# Reviewing a minibinder for a Bacillota esterase

The binder covered a surface of this Bacillota esterase where an exposed β-strand edge ran beside a helix. The 81-residue minibinder paired its third strand with that edge and laid its first helix against the target's helix. All structures and binding effects described here were predicted computationally, and none was measured in a laboratory.

Target sequence: MFIYKHEVQYYETDRMGITHHSNYVRWMEEARTLFLREIGWPYERIEEEGIISPVTSLSCEYKATSTFADEISIEITVKGVKSARLSFEYRMLNQDGTIVCTAVSEHSFMSKEGKFVNLKRDYPIFFDLLKEQSELK

Starting binder: GDDREARLRRVYQELEAFAEQFGNARLVRRAIRAFLRKFSEPEQAEVEVREGNDTVRLRARSDSPNPYDFKVEITLEFDDD

This is the structural model for those sequences.
Amino acid sequence: MFIYKHEVQYYETDRMGITHHSNYVRWMEEARTLFLREIGWPYERIEEEGIISPVTSLSCEYKATSTFADEISIEITVKGVKSARLSFEYRMLNQDGTIVCTAVSEHSFMSKEGKFVNLKRDYPIFFDLLKEQSELK
Amino acid sequence: GDDREARLRRVYQELEAFAEQFGNARLVRRAIRAFLRKFSEPEQAEVEVREGNDTVRLRARSDSPNPYDFKVEITLEFDDD
């Protein structure tokens, strides 16, 4: 499990002081970016290999609000990996341990020509790293 | 009621910013806009839009009296022969 800690900024809140819901989605992207960098496959490397990884599904459940100066812990885990698909789970907790958002994202892998990439066959080291992460608790 | 419905509409407007992450961001934006125009029923709503072999489904529901407790789901499907 990888944790991205984010402090809610004033510009992320509306006039009533409530975090705009779109920011939770942005934090998911930031968490993915940091996670992939941590395991040695940052997006820069993926792109150098000729791969793109578009989002194909996104599900968010908003449980509670957050506000300026709240410390949000975004817990990201690899939910699963198949030969051409990767899924992440997200739990976002405030400083009190309250769940503010839960989410799942799904991603495909494609060449820049738009063909599906078989990650297990063509990038086995990357696939094995993701698989190992999916088996952690 | 009406407060929950208005919040769901606002959330969908706020979600347009992450459409860029999807493989067909234009179709995702079209689904969001279609949802905003058709969202007149309480508690849950669903739209489906298609372009060629790509399909976007967008669902939202609120099954809690807490106006901040709701769920939204966006799925892009495409033919991957």
């Amino acid at each position: 499990m990888f944790i991205y800690k984010h402090e809610v900024q004033y510009y992320e809140t509306d006039r009533m002081g409530i975090t705009h819901h779109s920011n939770y989605v942005r934090w998911m992207e930031e968490a993915r970016t940091l996670f992939l960098r941590e395991i040695g496959w940052p997006y820069e490397r993926i792109e150098e290999e000729g791969i793109i990884s578009p989002v194909t599904s996104l599900s968010c459940e908003y449980k509670a609000t957050s506000t300026f100066a709240d410390e949000i812990s975004i817990e990201i885990t690899v939910k699963g990996v198949k030969s051409a698909r990767l899924s992440f789970e997200y739990r976002m907790l405030n400083q009190d341990g309250t769940i503010v958002c839960t989410a799942v994202s799904e991603h495909s892998f494609m060449s820049k020509e738009g063909k599906f990439v078989n990650l297990k066959r063509d990038y086995p080291i990357f696939f094995d790293l993701l698989k190992e992460q999916s088996e952690l608790k | 009621g009406d407060d929950r419905e208005a919040r769901l509409r606002r959330v969908y407007q706020e979600l347009e910013a992450f459409a860029e992450q999807f493989g067909n961001a234009r179709l995702v934006r079209r689904a969001i806009r279609a949802f905003l125009r058709k969202f007149s029923e309480p508690e849950q709503a669903e739209v489906e839009v298609r372009e060629g072999n790509d399909t976007v489904r967008l669902r939202a529901r609120s099954d809690s009296p807490n106006p901040y407790d709701f769920k939204v789901e966006i799925t892009l499907e495409f033919d991957d022969d």

Each mutant was made from the best design so far, initially the starting binder, and every replacement was in the binder.

## I74→V and F78→L

In the third strand, I74 made backbone hydrogen bonds with target L58, and F78 rested against target F116. The mutant scored far below the starting design. It could not be placed reliably on the target, so contacts offered no explanation, although shrinking both side chains may have loosened the strand's packing.

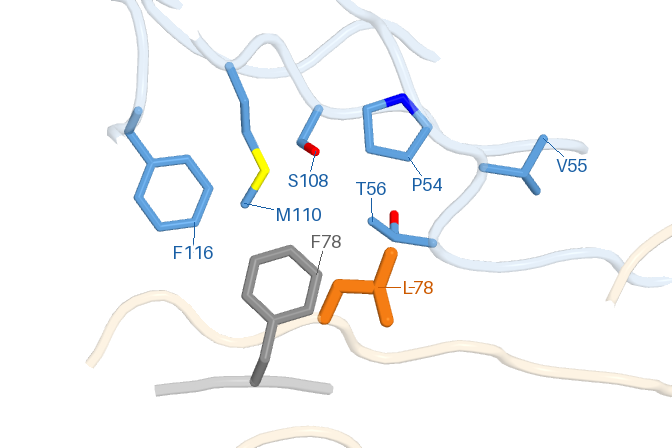
F78→L on the earlier design's pose, with the old side chain gray, the new one orange, and target residues including T56, M110 and F116 blue. The close-ups each come from a single predicted structure, whose polar contacts are dashed; the description keeps to bonds found in a majority of the models.

## E14→Y and F78→L

Helix residue E14 hydrogen-bonded to target H20 and the backbone of target H21, while F78 touched target F116. Replacing both was predicted to be very damaging. Y14 lay against the two histidines without those bonds, and L78 only grazed the patch around target F116. Either loss could have contributed.

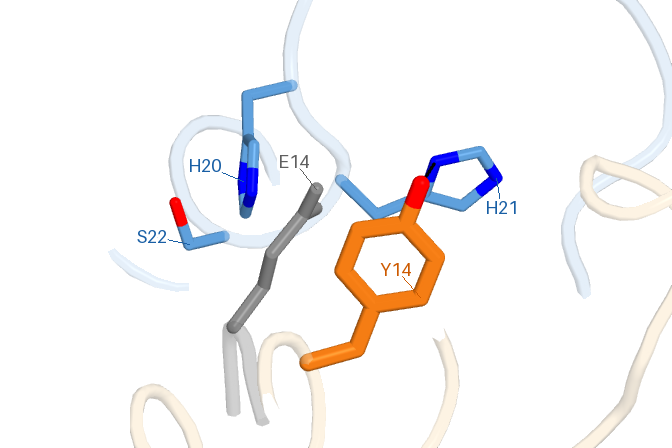
E14→Y beside target H20, H21 and S22.

## F22→E and D69→L

Loop residue F22 covered target V55, T56 and L58, and D69, in another loop, sat near the like charge of target E61. This pair was expected to reduce affinity sharply. No dependable pose emerged. Putting a charge against a largely nonpolar patch may have outweighed any relief of repulsion.

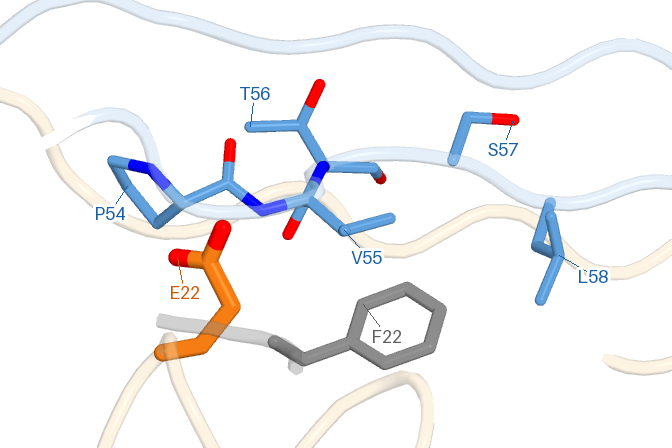
F22→E on the earlier design's pose, near target V55, T56 and L58.

## F22→R and D80→E

F22, over target V55, T56 and L58, became arginine, and D80, a loop residue with no steady partner, was lengthened. The mutant scored far below the start. Its placement was again uncertain, but the result was consistent with that patch disfavoring either charge.

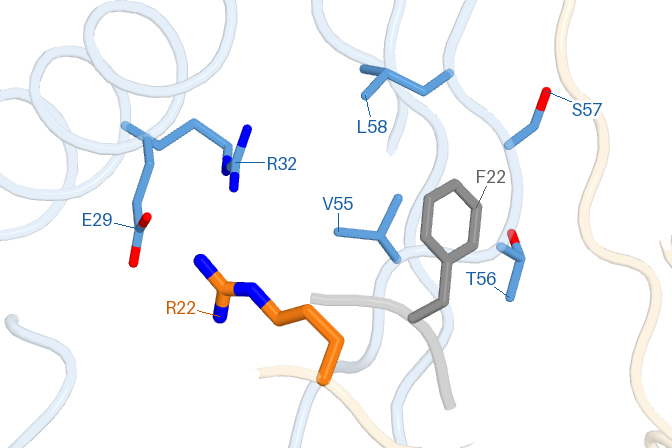
F22→R on the earlier design's pose, with target E29, R32, V55 and L58.

## L15→E and D69→E

L15 in the helix touched target V25, and D69 lay near target E61. These replacements were predicted to be damaging, though with some doubt. E15 left target V25 and only brushed target H21, while E69 reached target K63. Losing a hydrophobic contact was a plausible cost.

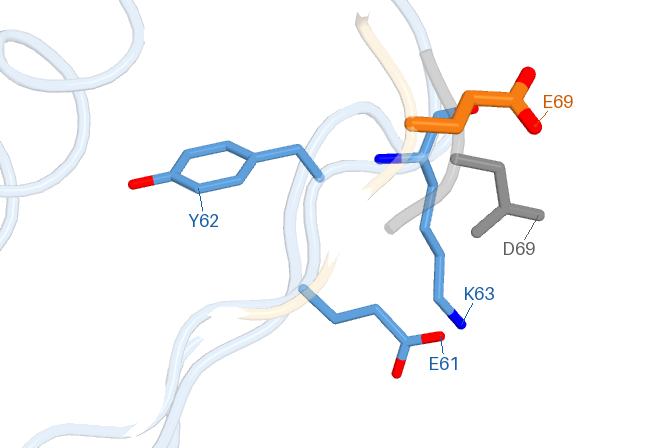
D69→E beside target E61, Y62 and K63.

## E14→T and E73→T

E14 bonded to target H20 and the target H21 backbone, and strand residue E73 leaned on target S59. The pair was predicted to be strongly advantageous and was carried forward in the new best design so far.

T14 hydrogen-bonded to target Y62, and T73 to target S59. Binder Q13 took over the bond to target H20, and binder R10 met target H21 as V11 left it, although binder Q21 lost bonds to target E29 and V55. Short hydroxyl side chains seemed to suit the nearby target hydroxyls, but neither replacement was tested alone.

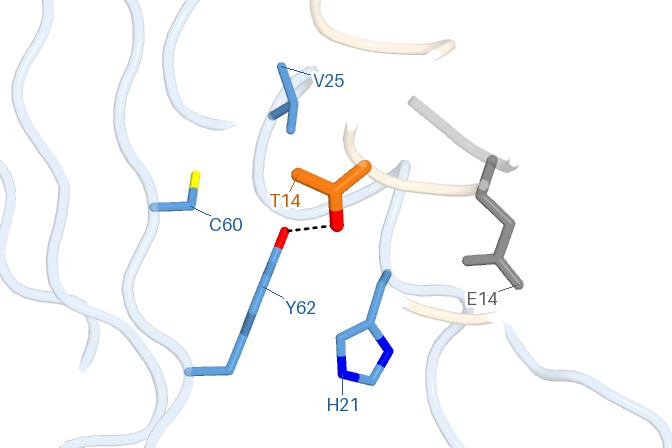
E14→T with target H21, V25, C60 and Y62, the old binder overlaid on the new pose.

## Q13→E and A17→V

Along the helix, Q13 bonded to target H20 and the target H21 backbone, and A17 fitted against target S22 and V25. The mutant scored far below the best design so far. E13 kept only the H20 bond, and V17 shifted toward target R26. Binder T14 lost its bond to target Y62, and binder E20 its salt bridge to target R26, suggesting a disturbed helix fit.

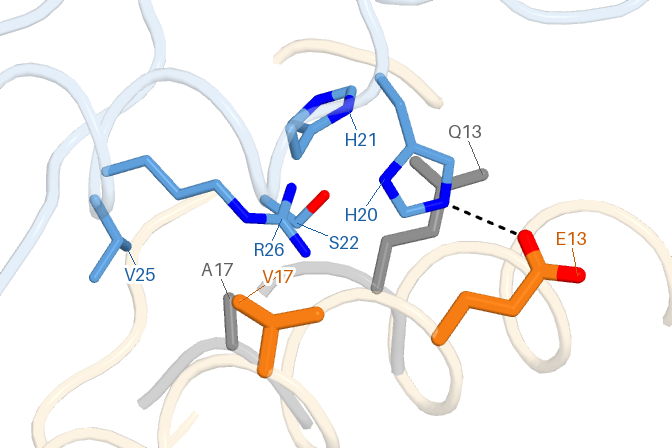
A17→V and Q13→E facing target H20, H21, S22, V25 and R26.

## A6→I and A17→V

Helix residue A6 had no lasting target contact, while A17 touched target S22 and V25. This combination was expected to reduce affinity. I6 gained no partner, and V17 added target R26, but binder F18 left target S59 and binder Q21 lost its bond to the target V25 backbone. The extra bulk may have fitted poorly in this design.

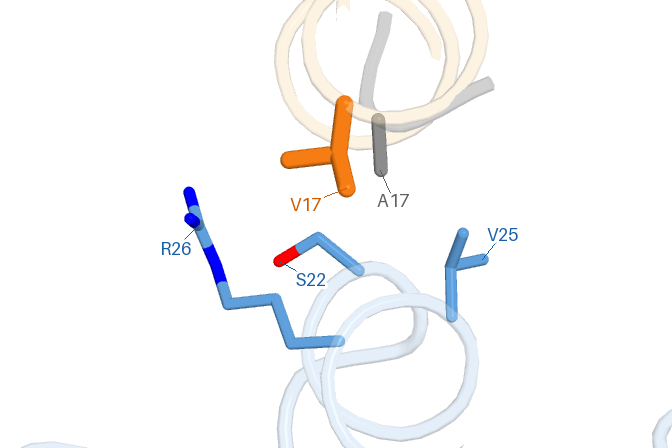
A17→V against target S22, V25 and R26.

## Q13→M and K71→R

Q13 bonded to target H20 and H21, and strand residue K71 lay against target E61. The replacements were predicted to be severely damaging. M13 touched target H20 without hydrogen bonding, R71 found no steady partner, and binder T14 lost its bond to target Y62. These combined losses probably mattered.

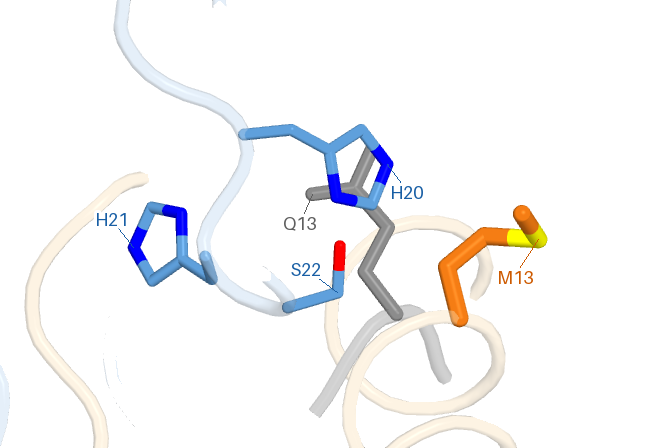
Q13→M near target H20, H21 and S22.

## F22→S and F70→W

F22 spanned target V55 through L58, and strand residue F70 nestled against target H21 and Y62. The mutant scored far below the best design so far. Binder S22 scarcely reached target P54 and V55. W70 kept its backbone pairing with target Y62 but lost target H21. Serine may have been too small for its site, tryptophan too large, or both.

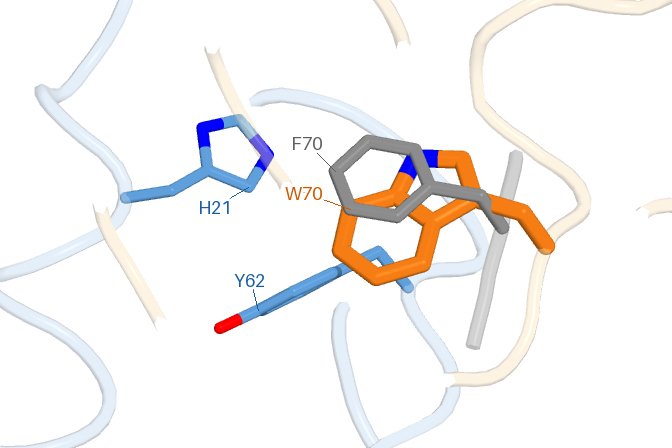
F70→W beside target H21 and Y62.

## T14→M and K71→N

T14 hydrogen-bonded to target Y62, and K71 touched target E61. Replacing them was expected to reduce affinity greatly. M14 contacted target H21 and Y62 without the bond, and N71 made only glancing contacts. The pose shifted so that binder V72 paired with target Y62 and binder I74 with target C60, a two-residue slip in strand register that was probably unfavorable.

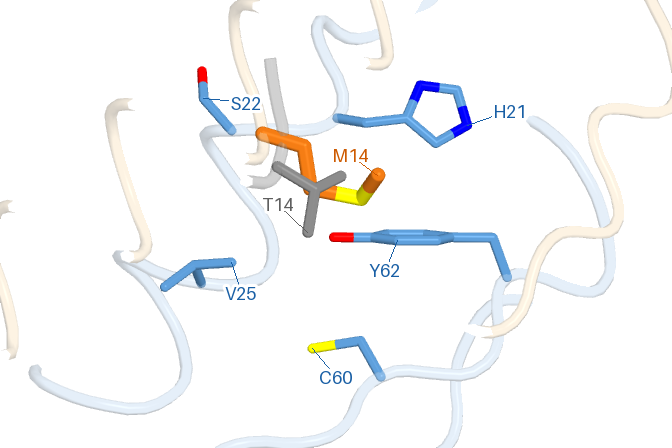
T14→M among target H21, V25, C60 and Y62.

## R10→S and F70→H

Helix residue R10 formed a salt bridge with target D14 and touched target H21, while F70 met target H21 and Y62. The pair was predicted to be tolerated, scoring about level, and was not kept. In a shifted pose, S10 touched target H21, and H70 touched target H21 and T65. New bonds from binder Q13 to target H21 and binder Q21 to target E29 may have offset the lost bridge.

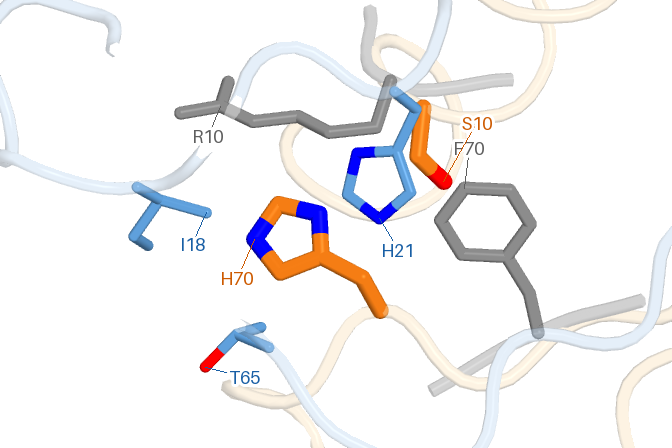
F70→H and R10→S with target I18, H21 and T65, the old binder overlaid on the new pose.

## E20→R and Y68→Q

E20 in the helix formed a salt bridge with target R26, and loop residue Y68 rested on target I18 and T65. This mutant was predicted to be highly damaging. Neither new side chain held a steady contact, so the charge reversal and the missing aromatic ring were both plausible causes.

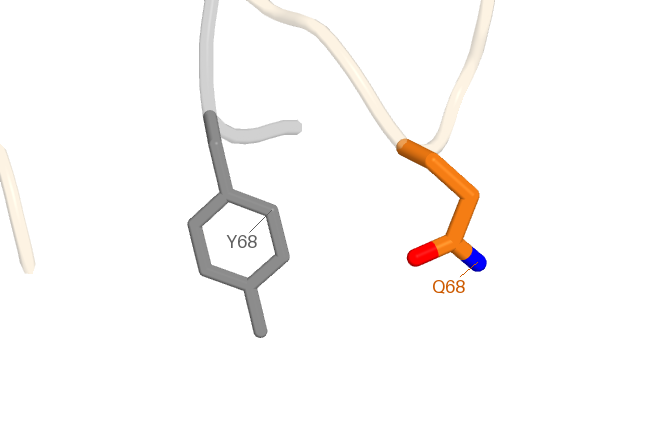
Y68→Q, the old binder overlaid on the new pose, with no target residue near enough to draw.

## E20→K and I74→N

E20 paired with target R26, while the I74 backbone bonded to target S57 and L58. The mutant scored far below the best design so far. Without a reliable pose, the cause remained speculative: lysine could have repelled target R26, and asparagine generally favors strands less than isoleucine does.

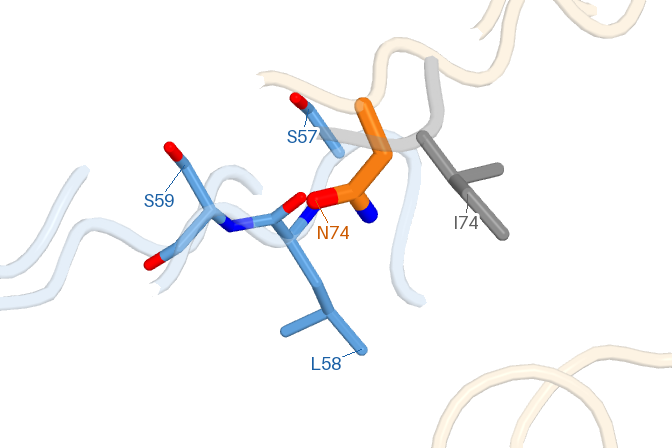
I74→N on the earlier design's pose, alongside target S57, L58 and S59.

## R10→E and A17→M

R10 bridged to target D14, and A17 sat against target S22 and V25. These replacements were expected to reduce affinity substantially. E10 bonded instead to target H20 and the backbone of target H21 and S22, while M17 barely reached target R26. Binder Q13 and T14 both lost bonds, suggesting that the helix had settled less favorably.

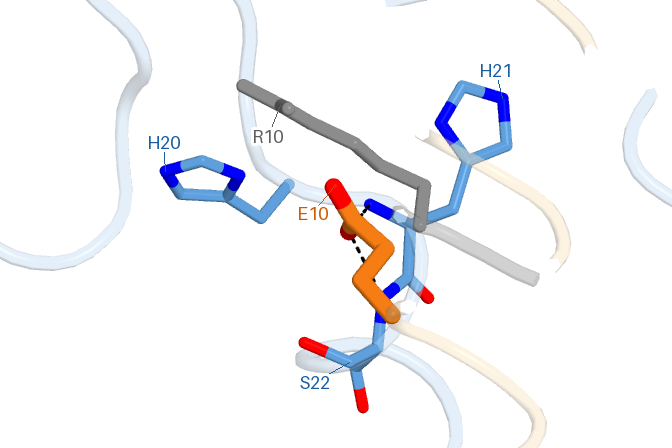
R10→E with target H20, H21 and S22, the old binder overlaid on the new pose.

## R10→K and K71→R

R10 engaged target D14 and H21, and K71 contacted target E61. Although both replacements preserved charge, they were predicted to be very damaging. K10 only skimmed the arginine's partners, R71 moved to target K63, and binder T14 lost its bond to target Y62. Side-chain shape and reach apparently mattered beyond charge.

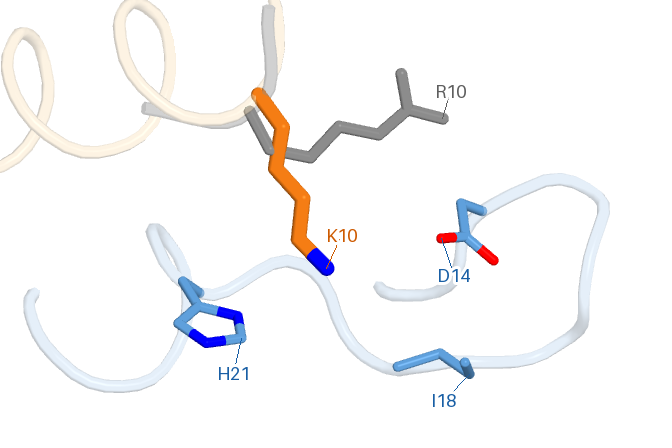
R10→K with target D14, I18 and H21, the old binder overlaid on the new pose.

## Q13→E and F22→M

Q13 bonded to target H20 and H21, and F22 covered target V55 through L58. The pair was expected to enhance affinity, and this mutant became the best design so far.

E13 made only faint contacts, but M22 retained all of the phenylalanine's partners. Neighboring binder G23 gained a backbone bond with target V55, and the binder Y68 backbone bonded to target H21. A flexible hydrophobic side chain may have let the loop sit closer, though its contribution was not isolated.

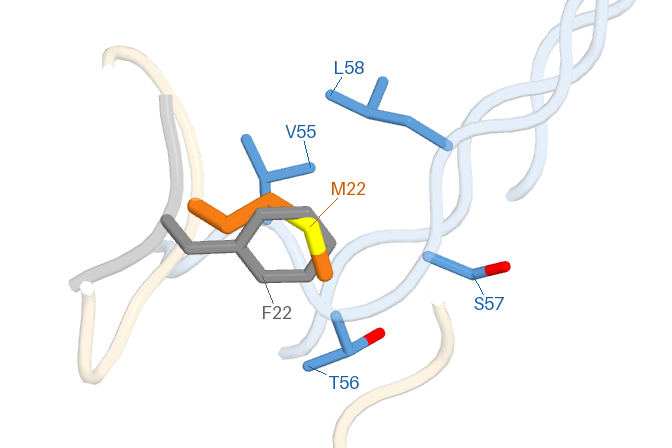
F22→M over target V55, T56, S57 and L58.

## V72→I and F78→L

The backbone of strand residue V72 bonded to target S59 and C60, while F78 touched target T56, M110 and F116. The mutant scored below the best design so far. I72 kept only the C60 pairing, and L78 lay against target P54 and T56, away from M110 and F116. Leucine may have been too short for that patch, though the lost bond from binder T14 to target Y62 could also have contributed.

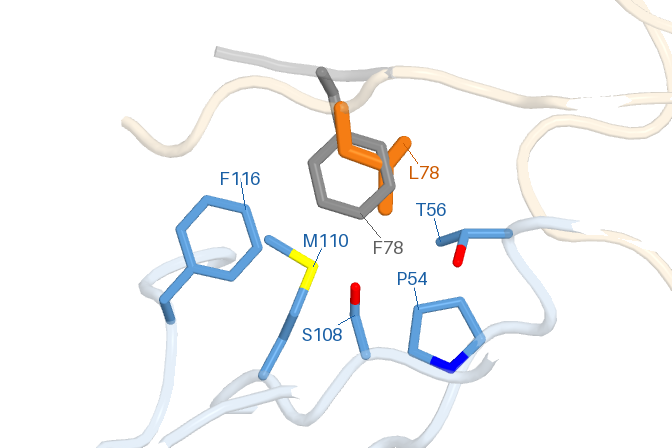
F78→L among target P54, T56, M110 and F116.

## A6→I and A17→V

This pair was now applied to the design carrying E13 and M22, where A6 still lacked a partner and A17 touched target S22 and V25. It was predicted to be tolerated, with no clear change, and was not kept. I6 stayed free, V17 added target R26, and binder E13 gained bonds to target H20 and H21. Those bonds may have offset a cost that the same pair incurred in the earlier design.

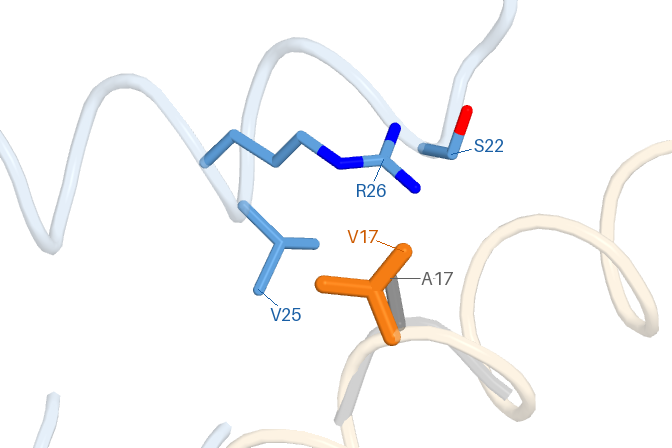
A17→V beside target S22, V25 and R26.

## The resulting design and the target's preferences

The best design overall carried Q13→E, E14→T, F22→M and E73→T. It scored far above the start, and its interface was predicted with confidence.

Final binder: GDDREARLRRVYETLEAFAEQMGNARLVRRAIRAFLRKFSEPEQAEVEVREGNDTVRLRARSDSPNPYDFKVTITLEFDDD

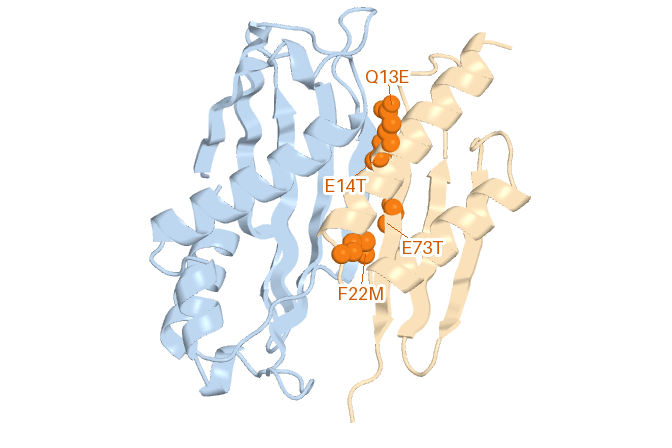
The final complex, with the target pale blue, the binder pale orange and side chains that differ from the start as orange spheres.

The predictions favored a binder strand held in register, with F70, V72, I74 and L76 pairing with target Y62, C60, L58 and T56, respectively. Threonines at binder positions 73 and 75 bonded to target S59 and S57. Aromatic residues flanked the pairing, with Y68 against target I18, H21 and T65, and F78 against target M110 and F116.

On the binder helix, the favored arrangement placed threonine at 14 against target Y62, a small residue at 17 against target S22 and V25, and hydrophobic F18 between the target's helix and strand. Binder R10 and E20 complemented target D14 and R26, and binder Q21 bonded to target R32, although the R10 bridge was dispensable in one shifted pose. Binder position 22 suited a sizeable hydrophobic side chain, methionine or phenylalanine, over target V55 through L58.

The predictions disfavored mutants with a charge or serine at binder position 22, a positive charge at 20, tyrosine or methionine at 14, leucine at 78, or the tested substitutes for K71 and I74. Because replacements always came in pairs, these were patterns and not isolated effects, and the same pair could fare differently once the surrounding design had changed.